Designing an antibody Fv against a DVU0772 family protein

An aspartate in a loop of the target sits in the middle of this binding site, with more loop residues on one side and a helix on the other. The target is a DVU0772 family protein from Desulfocurvus, possibly a single domain of it. Every structure and outcome here is computed, so the binding effects, however plausible, have not been measured.

Target sequence: MSQLNQFRNLHIDWDMEPADAVALYLEWGNSGYGGSYENRVKSRNDVSNYFVVYNWEDGPTVCLVRRTMEGAEDLACLRPPADIRRRFEQEVGGNKGVYPINGEIRGWLEKELYN

Starting Fv: VH: EVQLQQSGPELVKPGASVKMSCKASGYTFTDYSMHWVKQKPGQGLEWIGYISPESGITKYNEKFKGKATLTSDKSSSTAYMELSSLTSEDSAVYYCARRSPFDYWGQGTLVTVSA VL: DIVMTQSPATLSVTPGDRVSLSCRASQSVGAKLHWYRQKSHESPRLLIKYASRSVSGIPSRFSGSGSGSDFTLSINSVEPEDVGVYYCQNTHQIPFTFGSGTKLEIK

The predicted pose of the binder on its target:
């Protein structure tokens, strides 16, 4: 909770479209998993703060990303509780990559952020 | 097919309260925020606030704090708005709308406050 | 609050005309500007998202441009069904304010 508490007044784009979340990640040179990076490279020219899920070998990690015109930065990264991680893995069929958050992860993050 | 079905029109006395509903179907209710918008007859649109159904977190336009209360019921996929201490200024059509930007709208609930 | 100023308030046109509707924000909203149309006795409908992105099911004659504080909705060739009130909306920060609207009429 202290890791996210400093961001409670940050404007977060909670309803960012799944395709935009992935595209914004890829704009800054982050590679797609397994060649699944055909999304467009450039999407918007604004400042955005949003959450993404990095699903790699050790399971999902959720990161708050700040994207500016100068670059992108992971402001914080959290490991969801085990039950949320398990259900997420079932949803994505074990496929590795970068994903938008789902409703369950959003709810968990909102509680972590806003108490 | 995404649908937002709102409760029917309300005729109420000044000083009373009214609670209206917005039932969502065709998508996972907890994935997206539900927003509420006011439109007085012949006038423009005012954003009231949103609720995030999974967490229950709400955010309000300051103008509507103390006037509007947003709740939801995950089990019925229904969002609610209650308006309190009604005056003639509250006579309007009230819309629910999904996420930001508002990609799906309910049909509106007409509230008429009459002495 | 970010004030969204739309002009003109009313626009009377002939079918086939190309029209442009203006929306100006009192401070930068980046690309977090969206356009809606509301036909008489209907709910608003999203036309353009994030200033310039198309929305599924919306005719291609609708397009948007701009960023920061100055935005334009264009209708390449107006059709009679386009009659209604057009609203811009900021989602850069709460409250998510709308403009006052531009009423589009057919002569």
């Amino acid at each position: 909770m202290s890791q996210l508490n400093q961001f409670r007044n940050l404007h977060i784009d909670w309803d960012m479209e799944p395709a935009d979340a992935v595209a914004l990640y890829l704009e800054w040179g982050n590679s797609g998993y397994g060649g699944s990076y055909e999304n467009r490279v450039k999407s918007r020219n604004d400042v955005s703060n949003y959450f993404v899920v990095y699903n790699w070998e050790d399971g999902p990690t959720v990161c708050l990303v700040r994207r500016t015109m100068e670059g992108a930065e992971d402001l914080a990264c959290l490991r969801p509780p085990a039950d949320i991680r398990r259900r997420f893995e079932q949803e994505v069929g074990g496929n590795k990559g970068v994903y938008p958050i789902n409703g369950e992860i959003r709810g968990w993050l909102e509680k972590e952020l806003y108490n | 097919e995404v649908q937002l079905q709102q409760s029917g029109p309300e005729l109420v006395k000044p000083g009373a309260s009214v609670k209206m509903s917005c039932k969502a179907s065709g998508y996972t209710f907890t994935d997206y925020s539900m927003h509420w918008v006011k439109q007085k007859p012949g006038q423009g649109l005012e954003w009231i606030g949103y609720i995030s159904p999974e967490s229950g977190i709400t955010k309000y336009n300051e103008k509507f704090k103390g006037k509007a209360t947003l709740t939801s019921d995950k089990s019925s996929s229904t969002a609610y708005m209650e308006l309190s201490s009604l005056t003639s200024e509250d006579s309007a059509v009230y819309y629910c709308a999904r996420r930001s930007p508002f990609d799906y709208w309910g049909q509106g609930t007409l509230v008429t406050v009459s002495a | 609050d970010i004030v969204m100023t739309q002009s003109p308030a009313t626009l009377s046109v002939t079918p086939g005309d190309r029209v442009s509707l203006s929306c100006r924000a009192s401070q930068s909203v980046g690309a977090k500007l969206h356009w809606y149309r509301q036909k008489s006795h209907e709910s608003p409908r999203l036309l353009i998202k994030y200033a310039s992105r198309s929305v599924s099911g919306i005719p291609s004659r609708f397009s948007g441009s701009g960023s920061g504080s100055d935005f334009t909705l264009s209708i390449n060739s107006v059709e009679p069904e386009d009659v209604g009130v057009y609203y811009c909306q900021n989602t850069h920060q709460i409250p998510f304010t709308f403009g006052s609207g531009t009423k589009l009429e057919i002569k």

Numbering runs sequentially along each chain. Binder residues are marked VH or VL, and unmarked residues, such as that aspartate, Asp15, are the target's. Each variant is compared with the parent, the best design so far.

1. What is your verdict on VH S33V with VH K59L: a help, a hindrance, or neither? Result: A large predicted hindrance. In the parent, VH Ser33 in CDR-H1 hydrogen-bonds to Asp15, and VH Lys59 in CDR-H2 rests against Tyr114. The variant cannot be placed reliably on the target. Valine has no hydroxyl to offer Asp15, a plausible cause, though either mutation could be responsible.

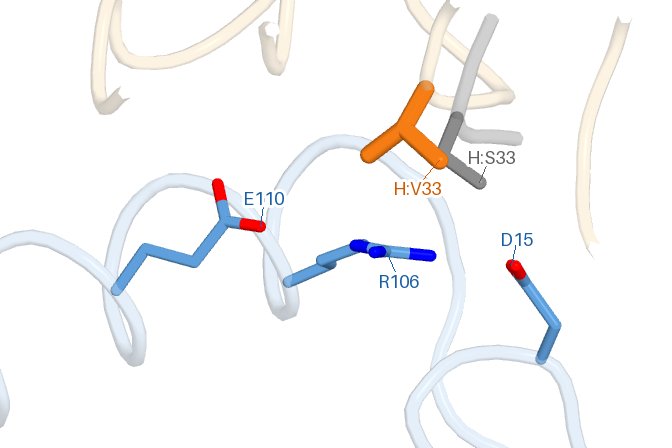
VH S33V beside Asp15, Arg106 and Glu110, with the old side chain gray, the new one orange and the target's residues blue. The close-ups each come from a single predicted structure, whose polar contacts are dashed; the discussion ignores those that don't recur across predictions.

2. Is the binder worse after VH D31S, VL A31S and VL I94L? Result: No, it is predicted to bind better, and this variant becomes the parent. VL Ala31 in CDR-L1 only brushes the target, whereas VL Ser31 pairs backbones with Asn45 and hydrogen-bonds to Asp46. VL Leu94 in CDR-L3 reaches His11, which the isoleucine does not steadily touch. Together these gains seem to outweigh the lost hydrogen bond from VH Asp31 to the Gly103 backbone.

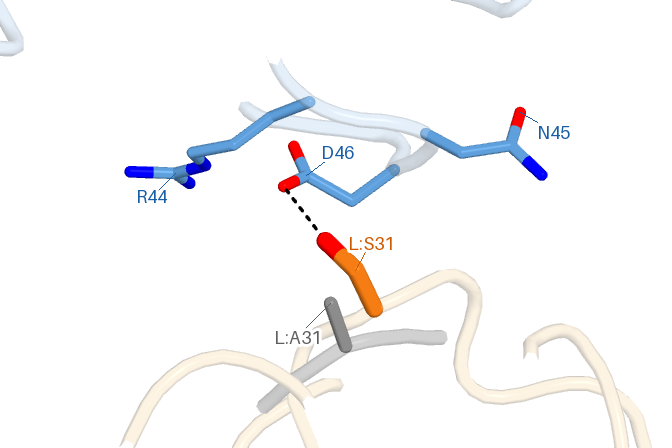
VL A31S beside Arg44, Asn45 and Asp46.

3. What would you expect from VH S55D, VH I57V and VL Y50M? Result: Expect much weaker binding, with no dependable pose. In the parent's CDR-H2, VH Ser55 hydrogen-bonds to Glu110, and VH Ile57 lies against Glu110 and Tyr114. VL Tyr50 in CDR-L2 leans on Arg44. An aspartate beside Glu110 probably repels it, and the other mutations may cost packing.

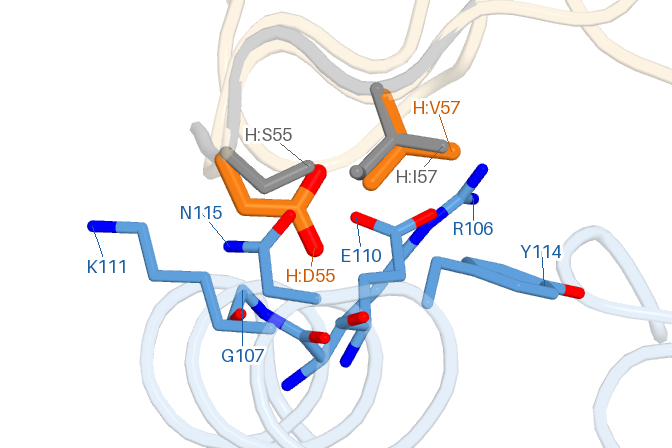
VH S55D and I57V, laid onto the parent's pose, beside Gly107, Glu110, Lys111 and Tyr114.

4. Do VH Y32K, VH S55G, VH S100L and VL Y50V help, hinder, or neither? Result: They hinder greatly in the prediction, which settles on no clear complex. Glycine removes the VH Ser55 hydroxyl, and valine removes the ring beside Arg44. VH Tyr32 only skims Asp15 and Arg106, but VH Ser100 in CDR-H3 bonds to Asp15 through its backbone, and leucine may crowd that spot.

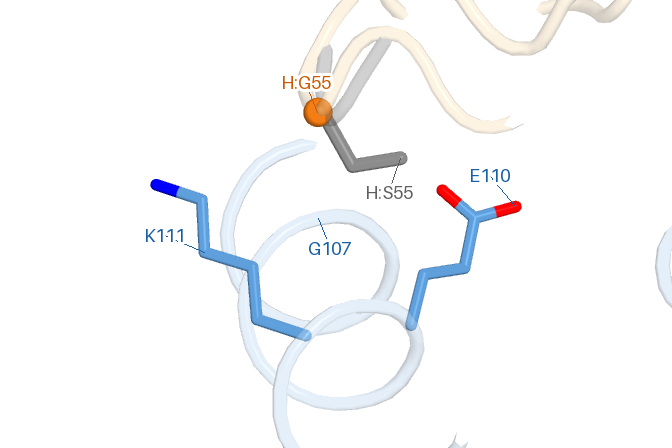
VH S55G beside Gly107, Glu110 and Lys111.

5. Is binding worse after VH R99H, VH S100T, VL K32W and VL F96E? Result: Yes, far worse as modelled, and the pose becomes uncertain. In the parent, VH Arg99 lies against Asp15 and Glu17, next to VH Ser100. VL Lys32 forms a salt bridge with Asp13, and VL Phe96 touches His11. Trading away positive side chains while adding a negative one likely suits this acidic stretch poorly.

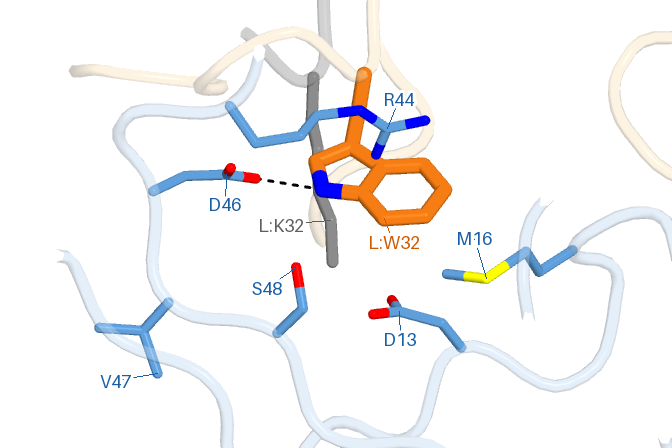
VL K32W beside Asp13, Asp46, Val47 and Ser48.

6. What would you expect if VH S31G, S33T and S55I were applied? Result: Expect far weaker binding, with no trustworthy placement. VH Ser31 has little contact to lose, but the parent's VH Ser33 hydrogen-bonds to Asp15 and Arg106, and VH Ser55 nestles against Gly107, Glu110 and Lys111. Threonine keeps a hydroxyl and isoleucine does not, yet both are branched and may be too bulky here.

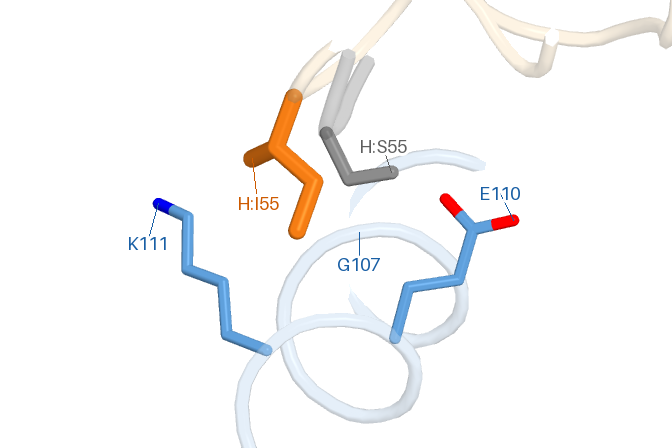
VH S55I beside Gly107, Glu110 and Lys111.

7. How would you judge VH H35N, VH R99E, VL S31G and VL Q93N? Result: A severe predicted hindrance, leaving the binding mode unresolved. The parent's VH His35 hydrogen-bonds to Asp15, and the shorter asparagine may not reach. Glutamate in place of VH Arg99 would put negative charge beside Asp15 and Glu17. Glycine also removes the VL Ser31 hydroxyl near Asp46, while VL Gln93 only grazes His11.

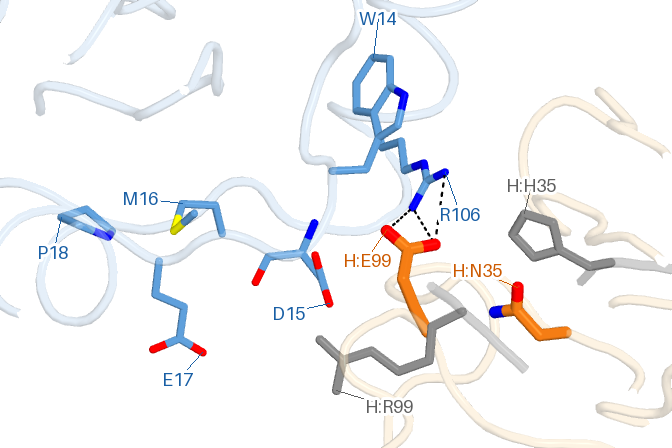
VH R99E and H35N beside Asp15, Glu17 and Arg106.

8. Does the binder fare worse with VH S52D, VH S55F and VL L94V? Result: Yes, it is predicted to bind much worse, and no convincing pose emerges. The parent's VH Ser52 hydrogen-bonds to both Arg106 and Glu110, and aspartate could suit the first while repelling the second. Phenylalanine at VH 55 may be too large so near the helix, and valine at VL 94 may fall short of His11.

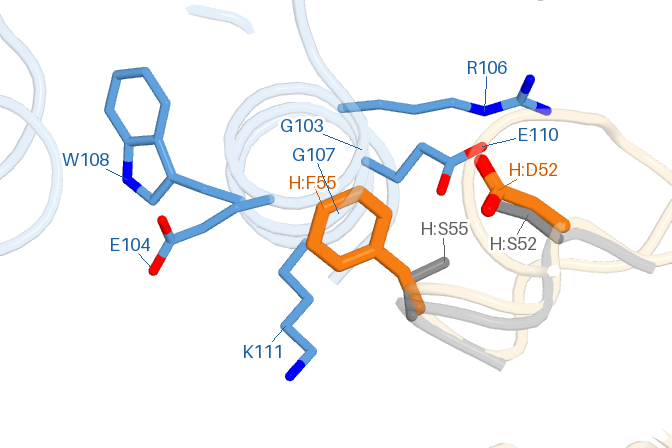
VH S55F and S52D, laid onto the parent's pose, beside Arg106, Gly107, Glu110 and Lys111.

9. What should follow from VH Y32E and VL F96N? Result: Expect stronger binding, probably, and both mutations carry forward. VH Tyr32 has only glancing contact with Asp15 and Arg106, VL Phe96 rests on His11, and neither replacement touches the target steadily. The VL His92 backbone gains a hydrogen bond to His11, and the VL Ser31 backbone switches from Asn45 to Asp46, while VH Ser33 loses its backbone bond to Asp15. These contacts do not clearly explain the gain.

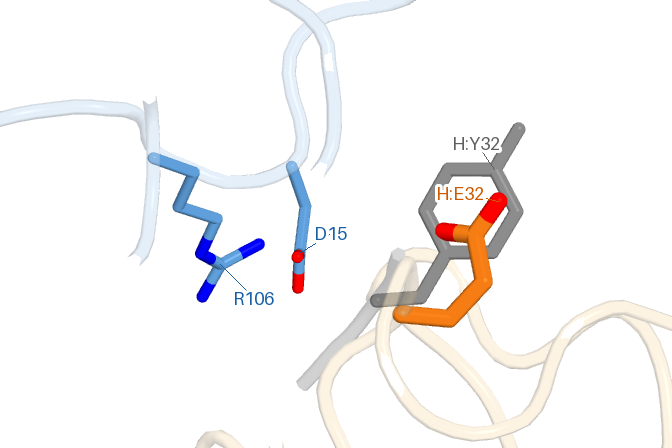
VH Y32E beside Asp15 and Arg106.

10. Are VH T30I, S31D, E54A and D103S a help, a hindrance, or neither? Result: A predicted help, giving the next parent. VH Ile30 sits more firmly on Gly103 than threonine does, and the restored VH Asp31 regains its bond to that residue's backbone. VH Ala54 touches Arg106, whereas the glutamate lies against Gly107 and Glu104, so a charge conflict may be relieved. VH 103 has no steady contact either way. Elsewhere, VH Arg99 trades its bond to the Asp15 backbone for a salt bridge with Glu17, and VH Ser100 adds a bond to Asp15. No single mutation can claim the credit.

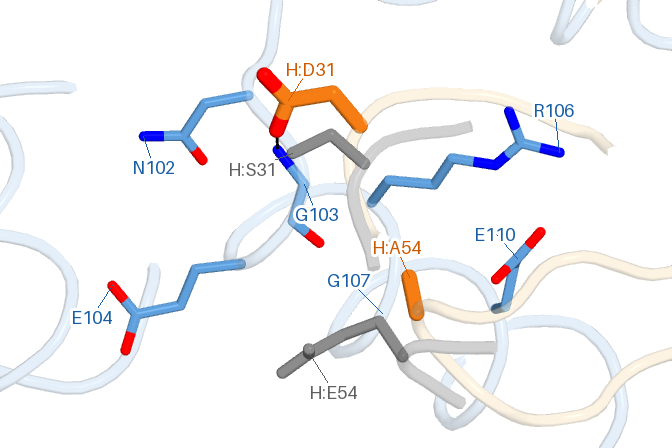
VH E54A and S31D beside Gly103, Glu104, Arg106 and Gly107.

11. Is the binder worse after VH I30T, VH S52G, VL S31A and VL N96Y? Result: Yes, it is predicted to bind worse. VH Gly52 cannot keep the serine's bonds to Arg106 and Glu110. VL Ala31 retains backbone pairing with Asn45 but loses the bond to Asp46, and VH Thr30 loosens the contact with Gly103. VL Tyr96 reaches His11, apparently without making up for these losses.

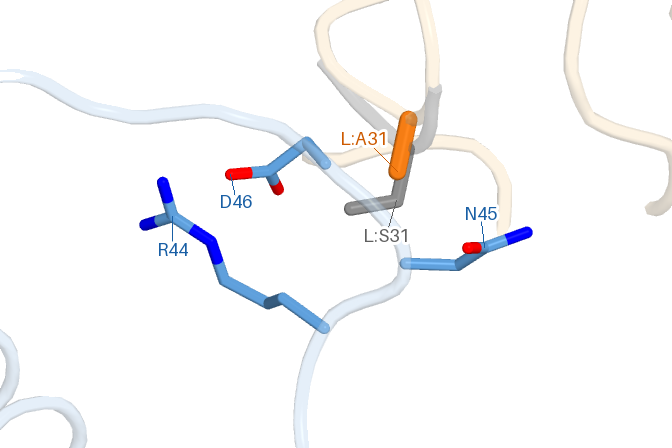
VL S31A beside Arg44, Asn45 and Asp46.

12. What would you expect from VL S31N and VL L94F? Result: Expect roughly unchanged binding, so the parent stays. VL Phe94 meets His11 as leucine does, while VL Asn31 gives up the serine's hydrogen bonds and only skirts Arg44, Asn45 and Asp46. VL Tyr50 loses contact with Arg44, but VL Arg53 is also no longer near that like charge, which may offset some of the cost.

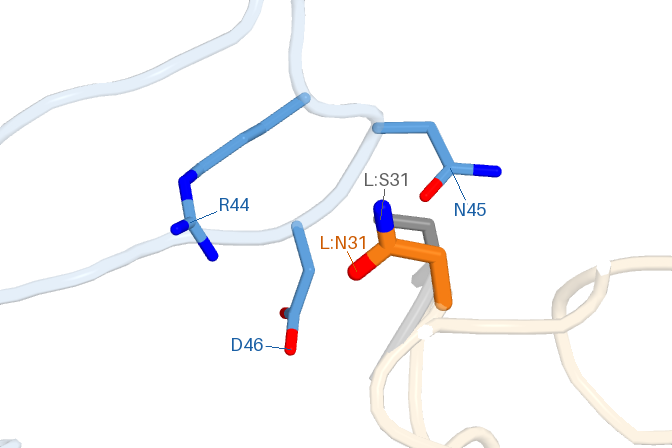
VL S31N beside Arg44, Asn45 and Asp46.

13. What is your verdict on VH S33Y with VH S100H? Result: A large predicted hindrance. VH His100 keeps the hydrogen bonds to Asp15. VH Tyr33 spreads across Trp14, Asp15, Arg106 and Glu110 and bonds to Glu110, but loses the serine's bonds to Asp15 and Arg106. VH Ser52 and VH Ala54 also lose hold of Arg106, and VH Lys59 leaves Tyr114. The larger side chains seem to add contact at the expense of the surrounding fit.

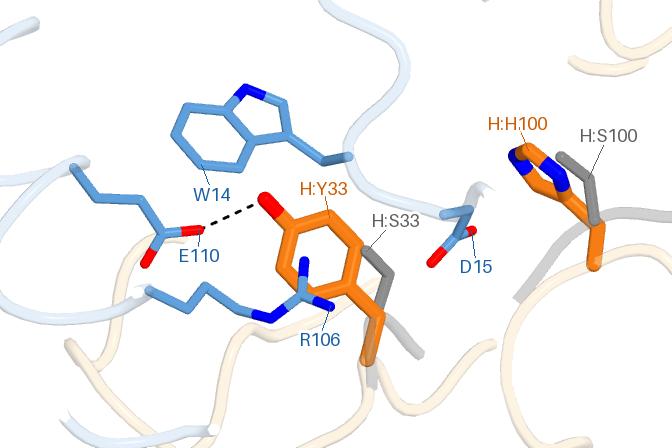
VH S33Y and S100H beside Trp14, Asp15, Arg106 and Glu110.

14. Is binding worse with just VH S52G and VL S31A? Result: Yes, it is predicted to weaken. VH Gly52 again lacks the bonds to Arg106 and Glu110, VL Ala31 hardly reaches Asp46, and the Glu17 salt bridge from VH Arg99 disappears. This pair is enough for a setback without the other mutations of variant 11. Since variant 12 tolerates losing VL Ser31, VH Ser52 may matter more, though neither is tested alone.

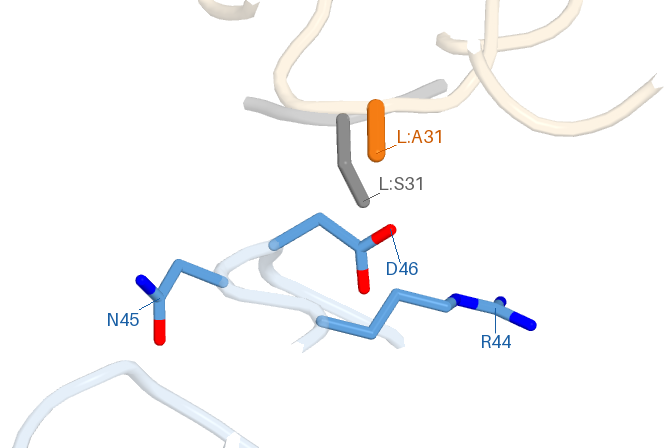
VL S31A beside Arg44, Asn45 and Asp46.

15. What would you expect if VL Q93K and VL L94P were applied? Result: Expect about the same binding, and the parent stays. In CDR-L3, lysine brushes His11 as lightly as glutamine does, and proline preserves leucine's contact with it. VH Lys59 slips off Tyr114 at no evident cost. This edge of the interface appears tolerant.

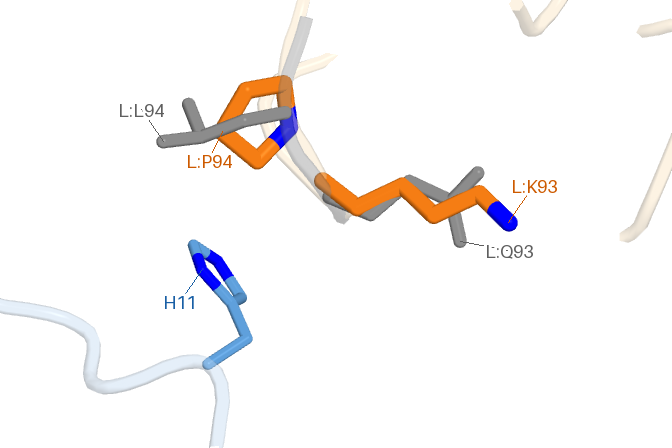
VL L94P and Q93K beside His11.

The best design overall is variant 10, which has a confidently modelled interface and is predicted to bind far better than the start. It carries VH T30I, Y32E, E54A and D103S, with VL A31S, I94L and F96N.

Final Fv: VH: EVQLQQSGPELVKPGASVKMSCKASGYTFIDESMHWVKQKPGQGLEWIGYISPASGITKYNEKFKGKATLTSDKSSSTAYMELSSLTSEDSAVYYCARRSPFSYWGQGTLVTVSA VL: DIVMTQSPATLSVTPGDRVSLSCRASQSVGSKLHWYRQKSHESPRLLIKYASRSVSGIPSRFSGSGSGSDFTLSINSVEPEDVGVYYCQNTHQLPNTFGSGTKLEIK

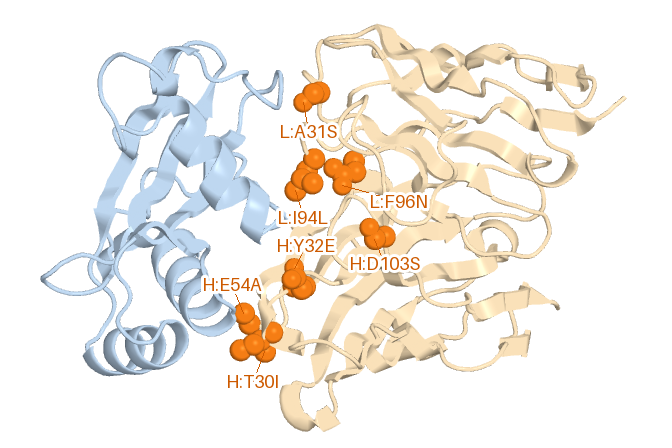
The final complex, with the target pale blue, the binder pale orange and side chains that differ from the start as orange spheres.

What does this target want? The predictions favor hydrogen-bonding side chains around Asp15, supplied by VH Ser33, VH His35 and VH Ser100. Along the helix they favor small hydroxyl-bearing residues: VH Ser52 for Arg106 and Glu110, and VH Ser55 for Glu110. VH Ile30, VH Ala54 and VH Ile57 add nonpolar contact there. Positive charges suit the acidic patches, with VH Arg99 and VL Lys49 at Glu17, VL Arg53 at Asp20, and VL Lys32 near Asp46. VL Ser31 fits Asn45 and Asp46 but may be replaceable, and VL 94 accepts several nonpolar side chains against His11.

The predictions disfavor variants that add bulk at VH 33 or VH 55, strip the hydroxyl from VH 52, or bring negative charge up against Asp15, Glu17 or Glu110. Because mutations always arrive in groups, each of these preferences remains an inference.